# Supplementary Note: Serial mutation of a two-helix minibinder against uS19

The target was the small ribosomal subunit protein uS19, and the binder was a 90-residue minibinder.

Target sequence: MARSIKKGPFADKHLTKKVEDANKGNKKSVIKTWSRRSTILPDFVGHTFAVHNGRKFVPVFVTENMVGHKLGEFAPTRTFHGHSAEKKAAAAPGPAKK

Starting binder sequence: DEREFRRAFKIQLRDMIEYLRRHPEDRSAIEHVARYIDVRVEVYRDDADSPEGRAFYRAIRELQRRIRRARDAREVIELLREFLRRYLEQ

Every structure and every binding effect described here was computed, not measured in an experiment.

## 1. Q12M and R40M

The first mutant changed two binder residues. Q12, on helix 1, packed against the target's F61 and hydrogen-bonded to its backbone; R40, on helix 2, packed against the target's P59. Both became methionine.

The mutant was expected to be a far weaker binder than the starting design, which remained the incumbent. No clear binding arrangement was predicted, so there were no new contacts to compare. Methionine cannot replace the side-chain hydrogen bond of Q12, which may have contributed, but the two mutations were not separated.

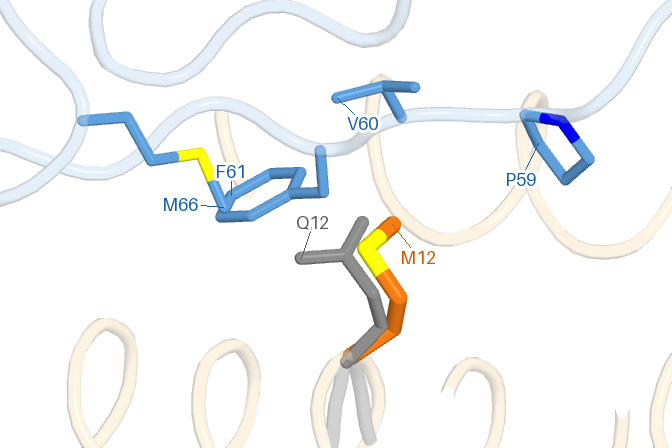
Q12M, laid onto the earlier design's pose, with the old side chain in gray, the new one in orange and target residues P59, V60, F61 and M66 in blue. These views use one predicted model apiece and draw its polar contacts as dashes; the text follows the consensus of the predictions, so the two can differ.

## 2. F5Y and M16Q

Both mutations fell on helix 1. F5 lay against the target's V58 and R78, and M16 against its F61. F5Y added a hydroxyl to an aromatic ring; M16Q replaced a greasy side chain with a polar one of similar length.

Predicted binding was far weaker, and the incumbent stood. The model gave no dependable placement for either new residue. Glutamine is probably a poorer partner than methionine for the aromatic F61, though F5Y could equally have done the damage.

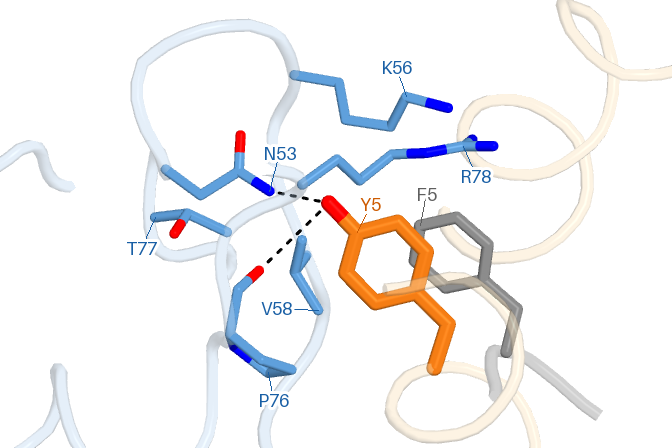
F5Y beside target residues N53, K56, V58, P76, T77 and R78.

## 3. D15S and V43K

D15, on helix 1, packed against the target's T63. V43, towards the end of helix 2, packed against the target's K56. The mutant carried serine at the first position and lysine at the second.

It came out far behind in the prediction, so the incumbent was kept. Again the binding arrangement was unresolved. V43K set a positive charge where the binder had met a target lysine, and repulsion is a plausible cause; the part played by D15S is unknown.

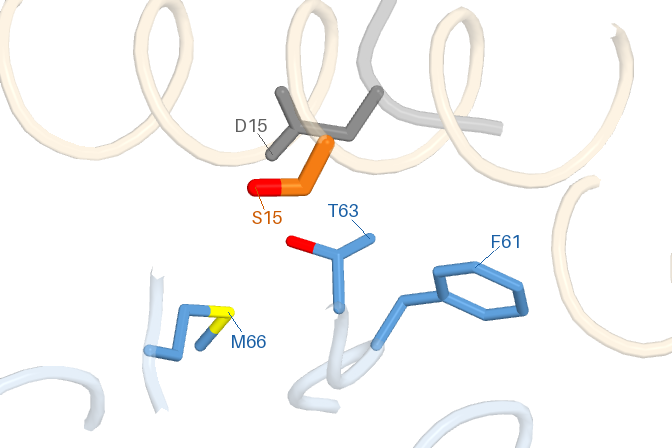
D15S beside target residues F61, T63 and M66.

## 4. Y36L and R40L

Y36, on helix 2, had one of the broadest contacts in the incumbent, touching T48, P59, V60 and F61 of the target. R40, one helical turn later, packed against P59. Both became leucine.

This mutant, too, was expected to be a far weaker binder, and it was not carried forward. No reliable contacts were predicted for either leucine. Leucine is smaller than tyrosine and lacks its aromatic ring, so it may have covered this surface less well, but the loss of R40 was tested at the same time.

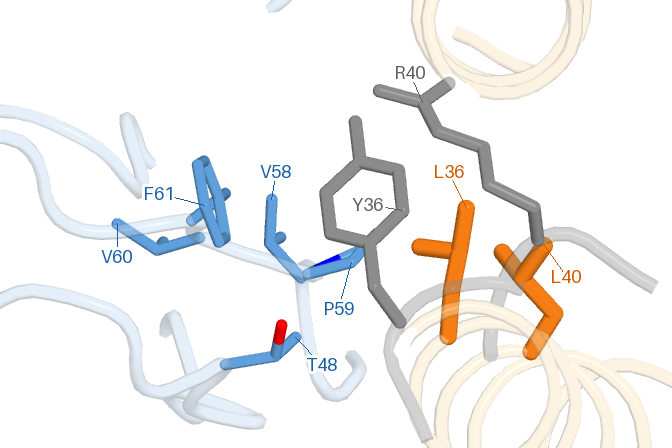
Y36L and R40L beside target residues T48, V58, P59, V60 and F61.

## 5. E4Q and R35Y

E4, on helix 1, packed against the target's P76, and R35, on helix 2, against its V30. E4Q removed a negative charge; R35Y exchanged a long positive side chain for an aromatic one.

Predicted binding was weaker, though not drastically so, and the incumbent was retained. Q4 hardly reached P76. Y35 kept V30 and added T48, but its neighbors were disturbed: E31 lost K28, Y36 lost T48, and the backbone hydrogen bond from H32 to T48 disappeared, while H32 gained a side-chain hydrogen bond to the backbone of K28. The bulk of tyrosine may have upset this part of helix 2.

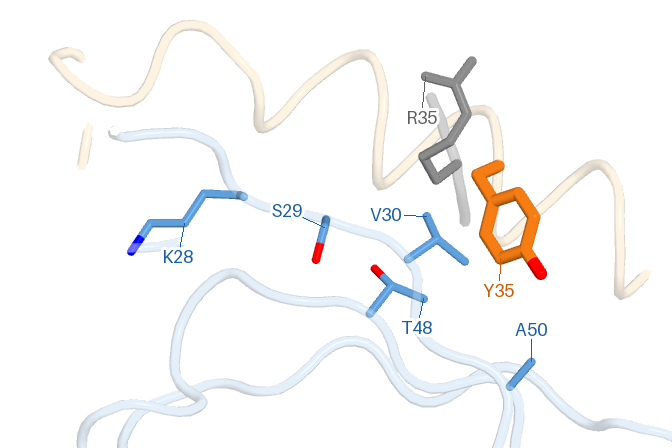
R35Y beside target residues K28, S29, V30, T48 and A50.

## 6. Q12E and V39W

Q12 still held the target's F61 by packing and a hydrogen bond to its backbone. V39, on helix 2, packed against V30 and P59. The mutations introduced a negative charge at position 12 and a large aromatic ring at position 39.

The mutant fell far behind in the prediction, leaving the incumbent in place. Neither new side chain had a trustworthy position. Tryptophan is much larger than valine and may not have fitted, but the charge at position 12 is an equally open explanation.

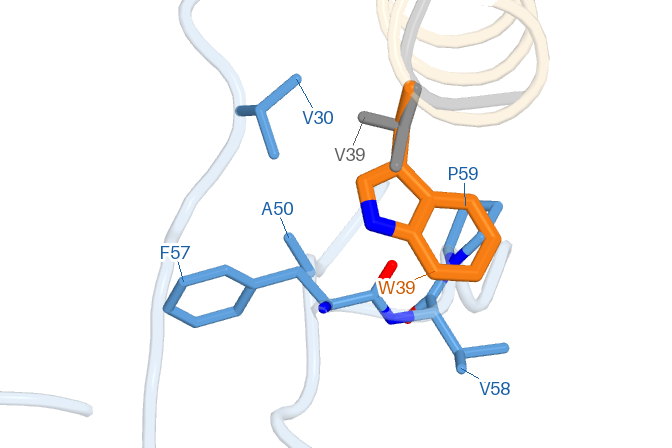
V39W, laid onto the earlier design's pose, beside target residues V30, A50, F57, V58 and P59.

## 7. M16K and V39N

Two hydrophobic residues became polar: M16, which touched the target's F61 from helix 1, and V39, which touched V30 and P59 from helix 2.

Predicted binding was again far weaker, and neither mutation was kept. The model offered no clear interface to inspect. Both contacts were with largely nonpolar target residues, where lysine and asparagine are likely to be less favorable, although their separate costs cannot be assigned.

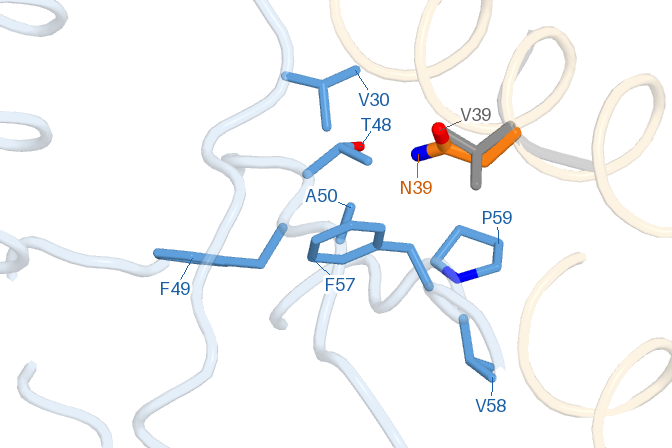
V39N, laid onto the earlier design's pose, beside target residues V30, T48, F49, A50, F57, V58 and P59.

## 8. D15A and E31I

D15 packed against the target's T63, and E31, on helix 2, against its K28. Both acidic residues were replaced by uncharged ones.

The prediction put this mutant level with the incumbent, which was therefore kept. A15 made only slight contact with T63, while I31 still packed against K28. H23 gained contact with the target's E64, and the side chain of H32 gained a hydrogen bond to the backbone of T48. These gains may have offset what was lost.

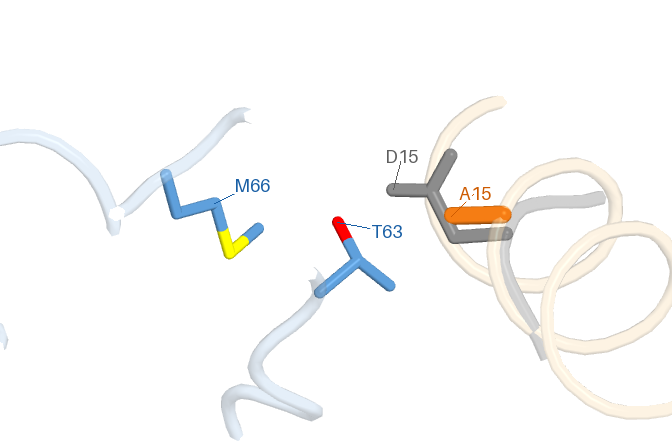
D15A beside target residues T63 and M66.

## 9. D1L and Y19R

D1, at the binder's N-terminus, made only marginal contact with the target's R78. Y19, on helix 1, packed against G46 and F61. The mutations were to leucine and arginine respectively.

The mutant was expected to bind far more weakly, and the incumbent remained. No contacts could be assigned with confidence. Y19R replaced an aromatic ring with a charged chain beside F61, a likely source of trouble given how little D1 had touched, but this was not tested alone.

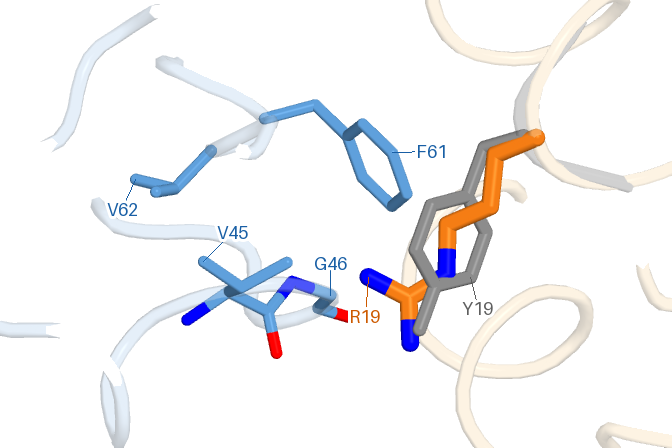
Y19R, laid onto the earlier design's pose, beside target residues V45, G46, F61 and V62.

## 10. D15A and V39M

D15A returned, now paired with V39M. In the incumbent, D15 packed against T63, and V39 against V30 and P59.

Predicted binding was essentially unchanged, so the incumbent was not replaced. A15 still touched T63. M39 kept both of valine's contacts and added A50, consistent with a longer but still hydrophobic side chain. H32 also gained a hydrogen bond to T48, and A8 gained contact with P76. The extra contacts brought no clear predicted benefit.

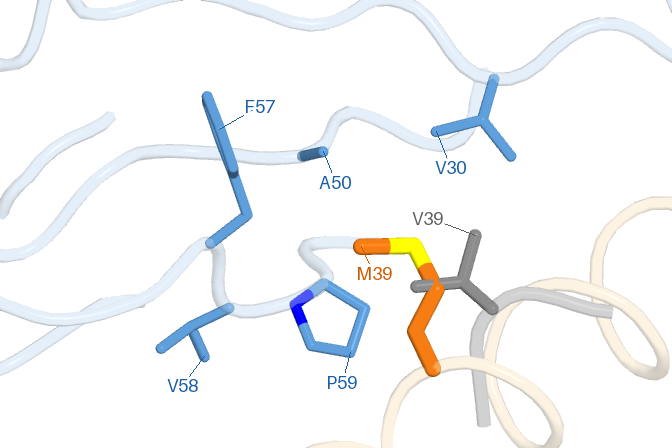
V39M beside target residues V30, A50, F57, V58 and P59.

## 11. E4D and E31K

E4 packed against the target's P76, and E31 against its K28. E4D shortened an acidic side chain; E31K reversed a charge.

This mutant came out behind in the prediction, and the incumbent was kept. D4 scarcely touched P76, and K31 had no steady contact with the target. R35 gained a hydrogen bond to the backbone of K28, evidently without making up the difference. Repulsion between K31 and K28 is a reasonable inference, with some uncertainty left by E4D.

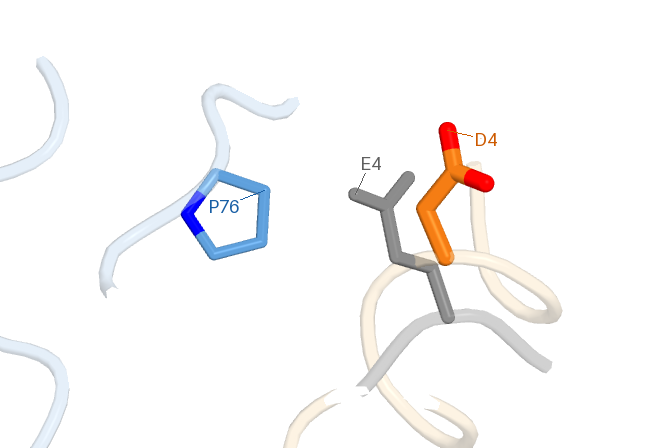
E4D beside target residue P76.

## 12. E4A and H32S

E4 still packed against P76. H32, on helix 2, packed against G46, H47 and F61 of the target, and its backbone hydrogen-bonded to T48. The mutations were to alanine and serine.

The mutant was expected to be a stronger binder and became the incumbent, carrying both mutations forward. A4 hardly touched P76. S32 kept the backbone hydrogen bond to T48 and contact with F61, and its side chain formed a new hydrogen bond to the backbone of G46. A small polar residue probably suited this spot, though E4A may also have helped.

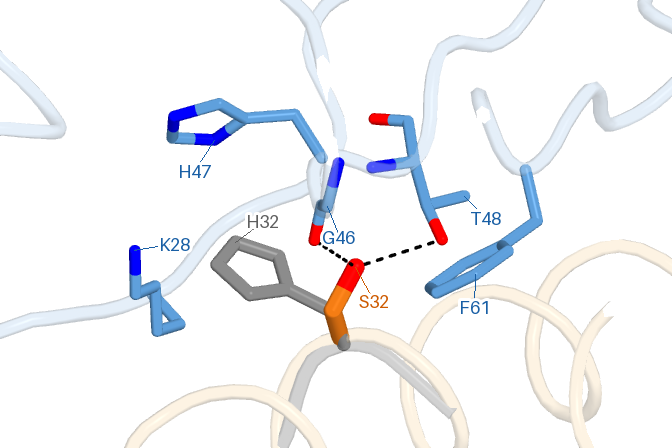
H32S beside target residues K28, G46, H47, T48 and F61.

## 13. D1S and R35A

In the new incumbent, R35 packed against K28, S29 and V30 of the target, while D1 only grazed R78. The mutations were to serine and alanine.

Predicted binding was stronger again, and both mutations were retained. S1 behaved much as D1 had. A35 touched V30 and T48; nearby, S32 gained contact with K28, E31 hydrogen-bonded to the backbone of K28, and D26 formed a salt bridge with K28. V39 lost V30. Removing a positive side chain from beside K28 may have favored these acidic contacts.

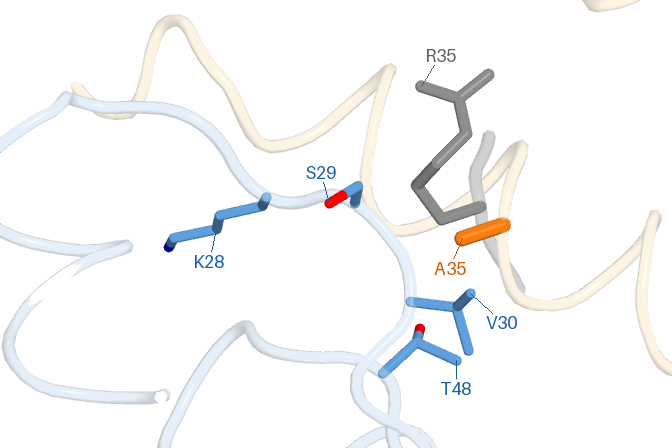
R35A beside target residues K28, S29, V30 and T48.

## 14. Q12E and D26T

Q12 kept its hydrogen bond to the backbone of F61 and its packing there. D26, in the loop between the helices, held the salt bridge with K28. Q12E added a negative charge, and D26T removed one.

The mutant was expected to be a far weaker binder, so the incumbent stood. The binder shifted on the target: E12 left F61 and formed a salt bridge with K88, while T26 had no steady contact. D15 and R7 also gained salt bridges, with K88 and E86. These did not appear to compensate for the lost contacts at F61 and K28, whose separate costs are unknown.

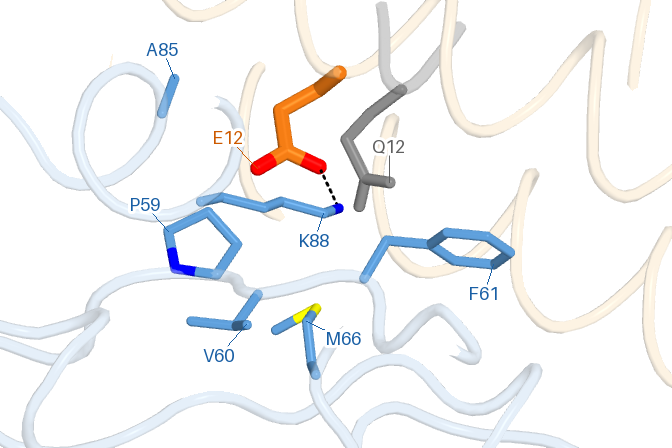
Q12E beside target residues P59, V60, F61, M66, A85 and K88.

## 15. E2H and S28A

E2, near the start of helix 1, barely met the target's R78. S28, at the start of helix 2, packed against K28. The mutations were to histidine and alanine.

This mutant came out ahead in the prediction and replaced the incumbent, with both mutations kept. H2 had no steady target contact. A28 packed against N26, K27 and K28, and E31 gained a hydrogen bond to the backbone of S29, while V43 lost a backbone hydrogen bond to K56. The small, nonpolar alanine may have allowed a closer fit, but E2H was not tested separately.

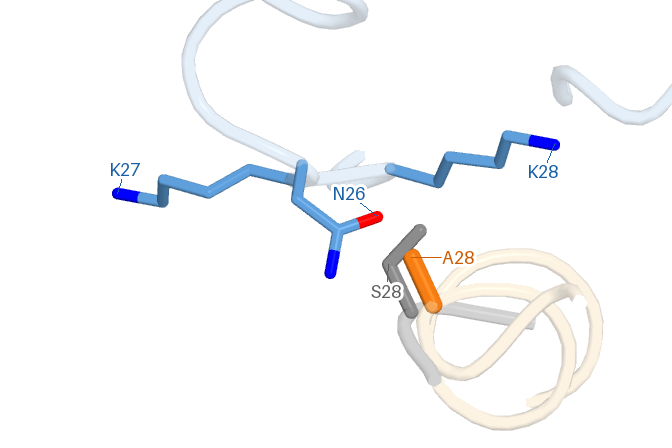
S28A beside target residues N26, K27 and K28.

## 16. A4H and F5L

By this stage A4 barely touched the target's E86, and F5 made only faint contact with R78 and E86. The mutations put histidine at position 4 and leucine at position 5.

Predicted binding was about equal, and the incumbent was not changed. H4 packed against the target's H81, whereas L5 had no steady contact. With so little contact to lose at F5, a small effect is unsurprising.

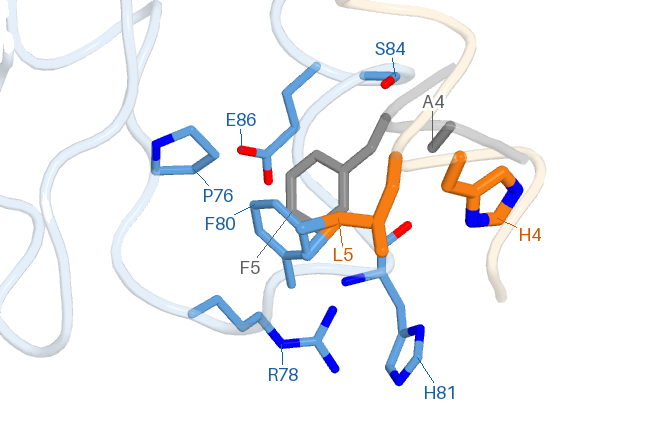
A4H and F5L beside target residues P76, R78, F80, H81, S84 and E86.

## 17. D15A and V39M

This pair was tried again in the improved background, where D15 packed against T63 and V39 against P59 alone.

Predicted binding was weaker this time, and the incumbent was kept. M39 gained A50 and F57, but the binder shifted: Y19 lost a hydrogen bond to K28, A35 lost T48, and Y36 lost F61. The added methionine contacts may have come at the expense of a better-fitted arrangement.

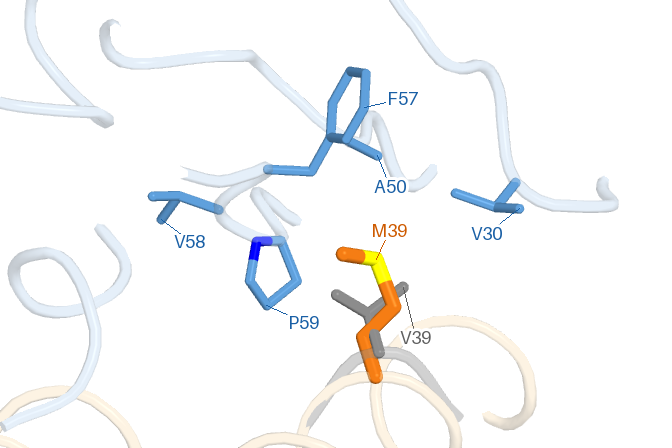
V39M beside target residues V30, A50, F57, V58 and P59.

## The best design

The overall best was the mutant from trial 15, carrying D1S, E2H, E4A, S28A, H32S and R35A. It was expected to be a far stronger binder than the starting design.

Final binder sequence: SHRAFRRAFKIQLRDMIEYLRRHPEDRAAIESVAAYIDVRVEVYRDDADSPEGRAFYRAIRELQRRIRRARDAREVIELLREFLRRYLEQ

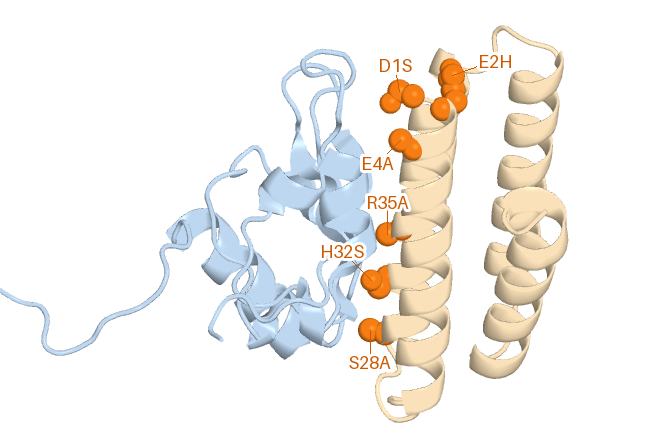
The whole final complex, with the target in pale blue, the binder in pale orange and the side chains that differ from the start as orange spheres.

## What this target wants from a binder

The predictions favored a hydrophobic and aromatic core around the target's F61 and P59. M16, Y19 and Y36 supplied it, and every polar or smaller replacement tried there accompanied a large predicted loss. Q12 added a hydrogen bond to the backbone of F61; methionine failed there once and glutamate twice, always alongside another mutation. V39 was best left as valine: tryptophan and asparagine came with large losses, and methionine was neutral at first but unfavorable later.

Around the target's N26–V30 and G46–T48, small residues on helix 2 were favored: A28, S32 and A35. Each arrived with a second mutation, so their individual shares remain uncertain. Near K28, acidic D26 and E31 looked useful, and a positive charge at position 31 looked unwise; V43K raised the same concern near K56. Yet isoleucine at 31 was tolerated, so a negative charge there was not strictly required.

The outer end of helix 1 was more forgiving. Position 4 lost its contact with P76 in mutants that fared better and worse alike, so that contact seems a poor guide. For D15, alanine was tolerated early but brought no gain. The predictions therefore favor keeping the F61 and P59 core, fitting small side chains along the N26–V30 stretch, placing acids near its lysines, and avoiding added bulk or positive charge there.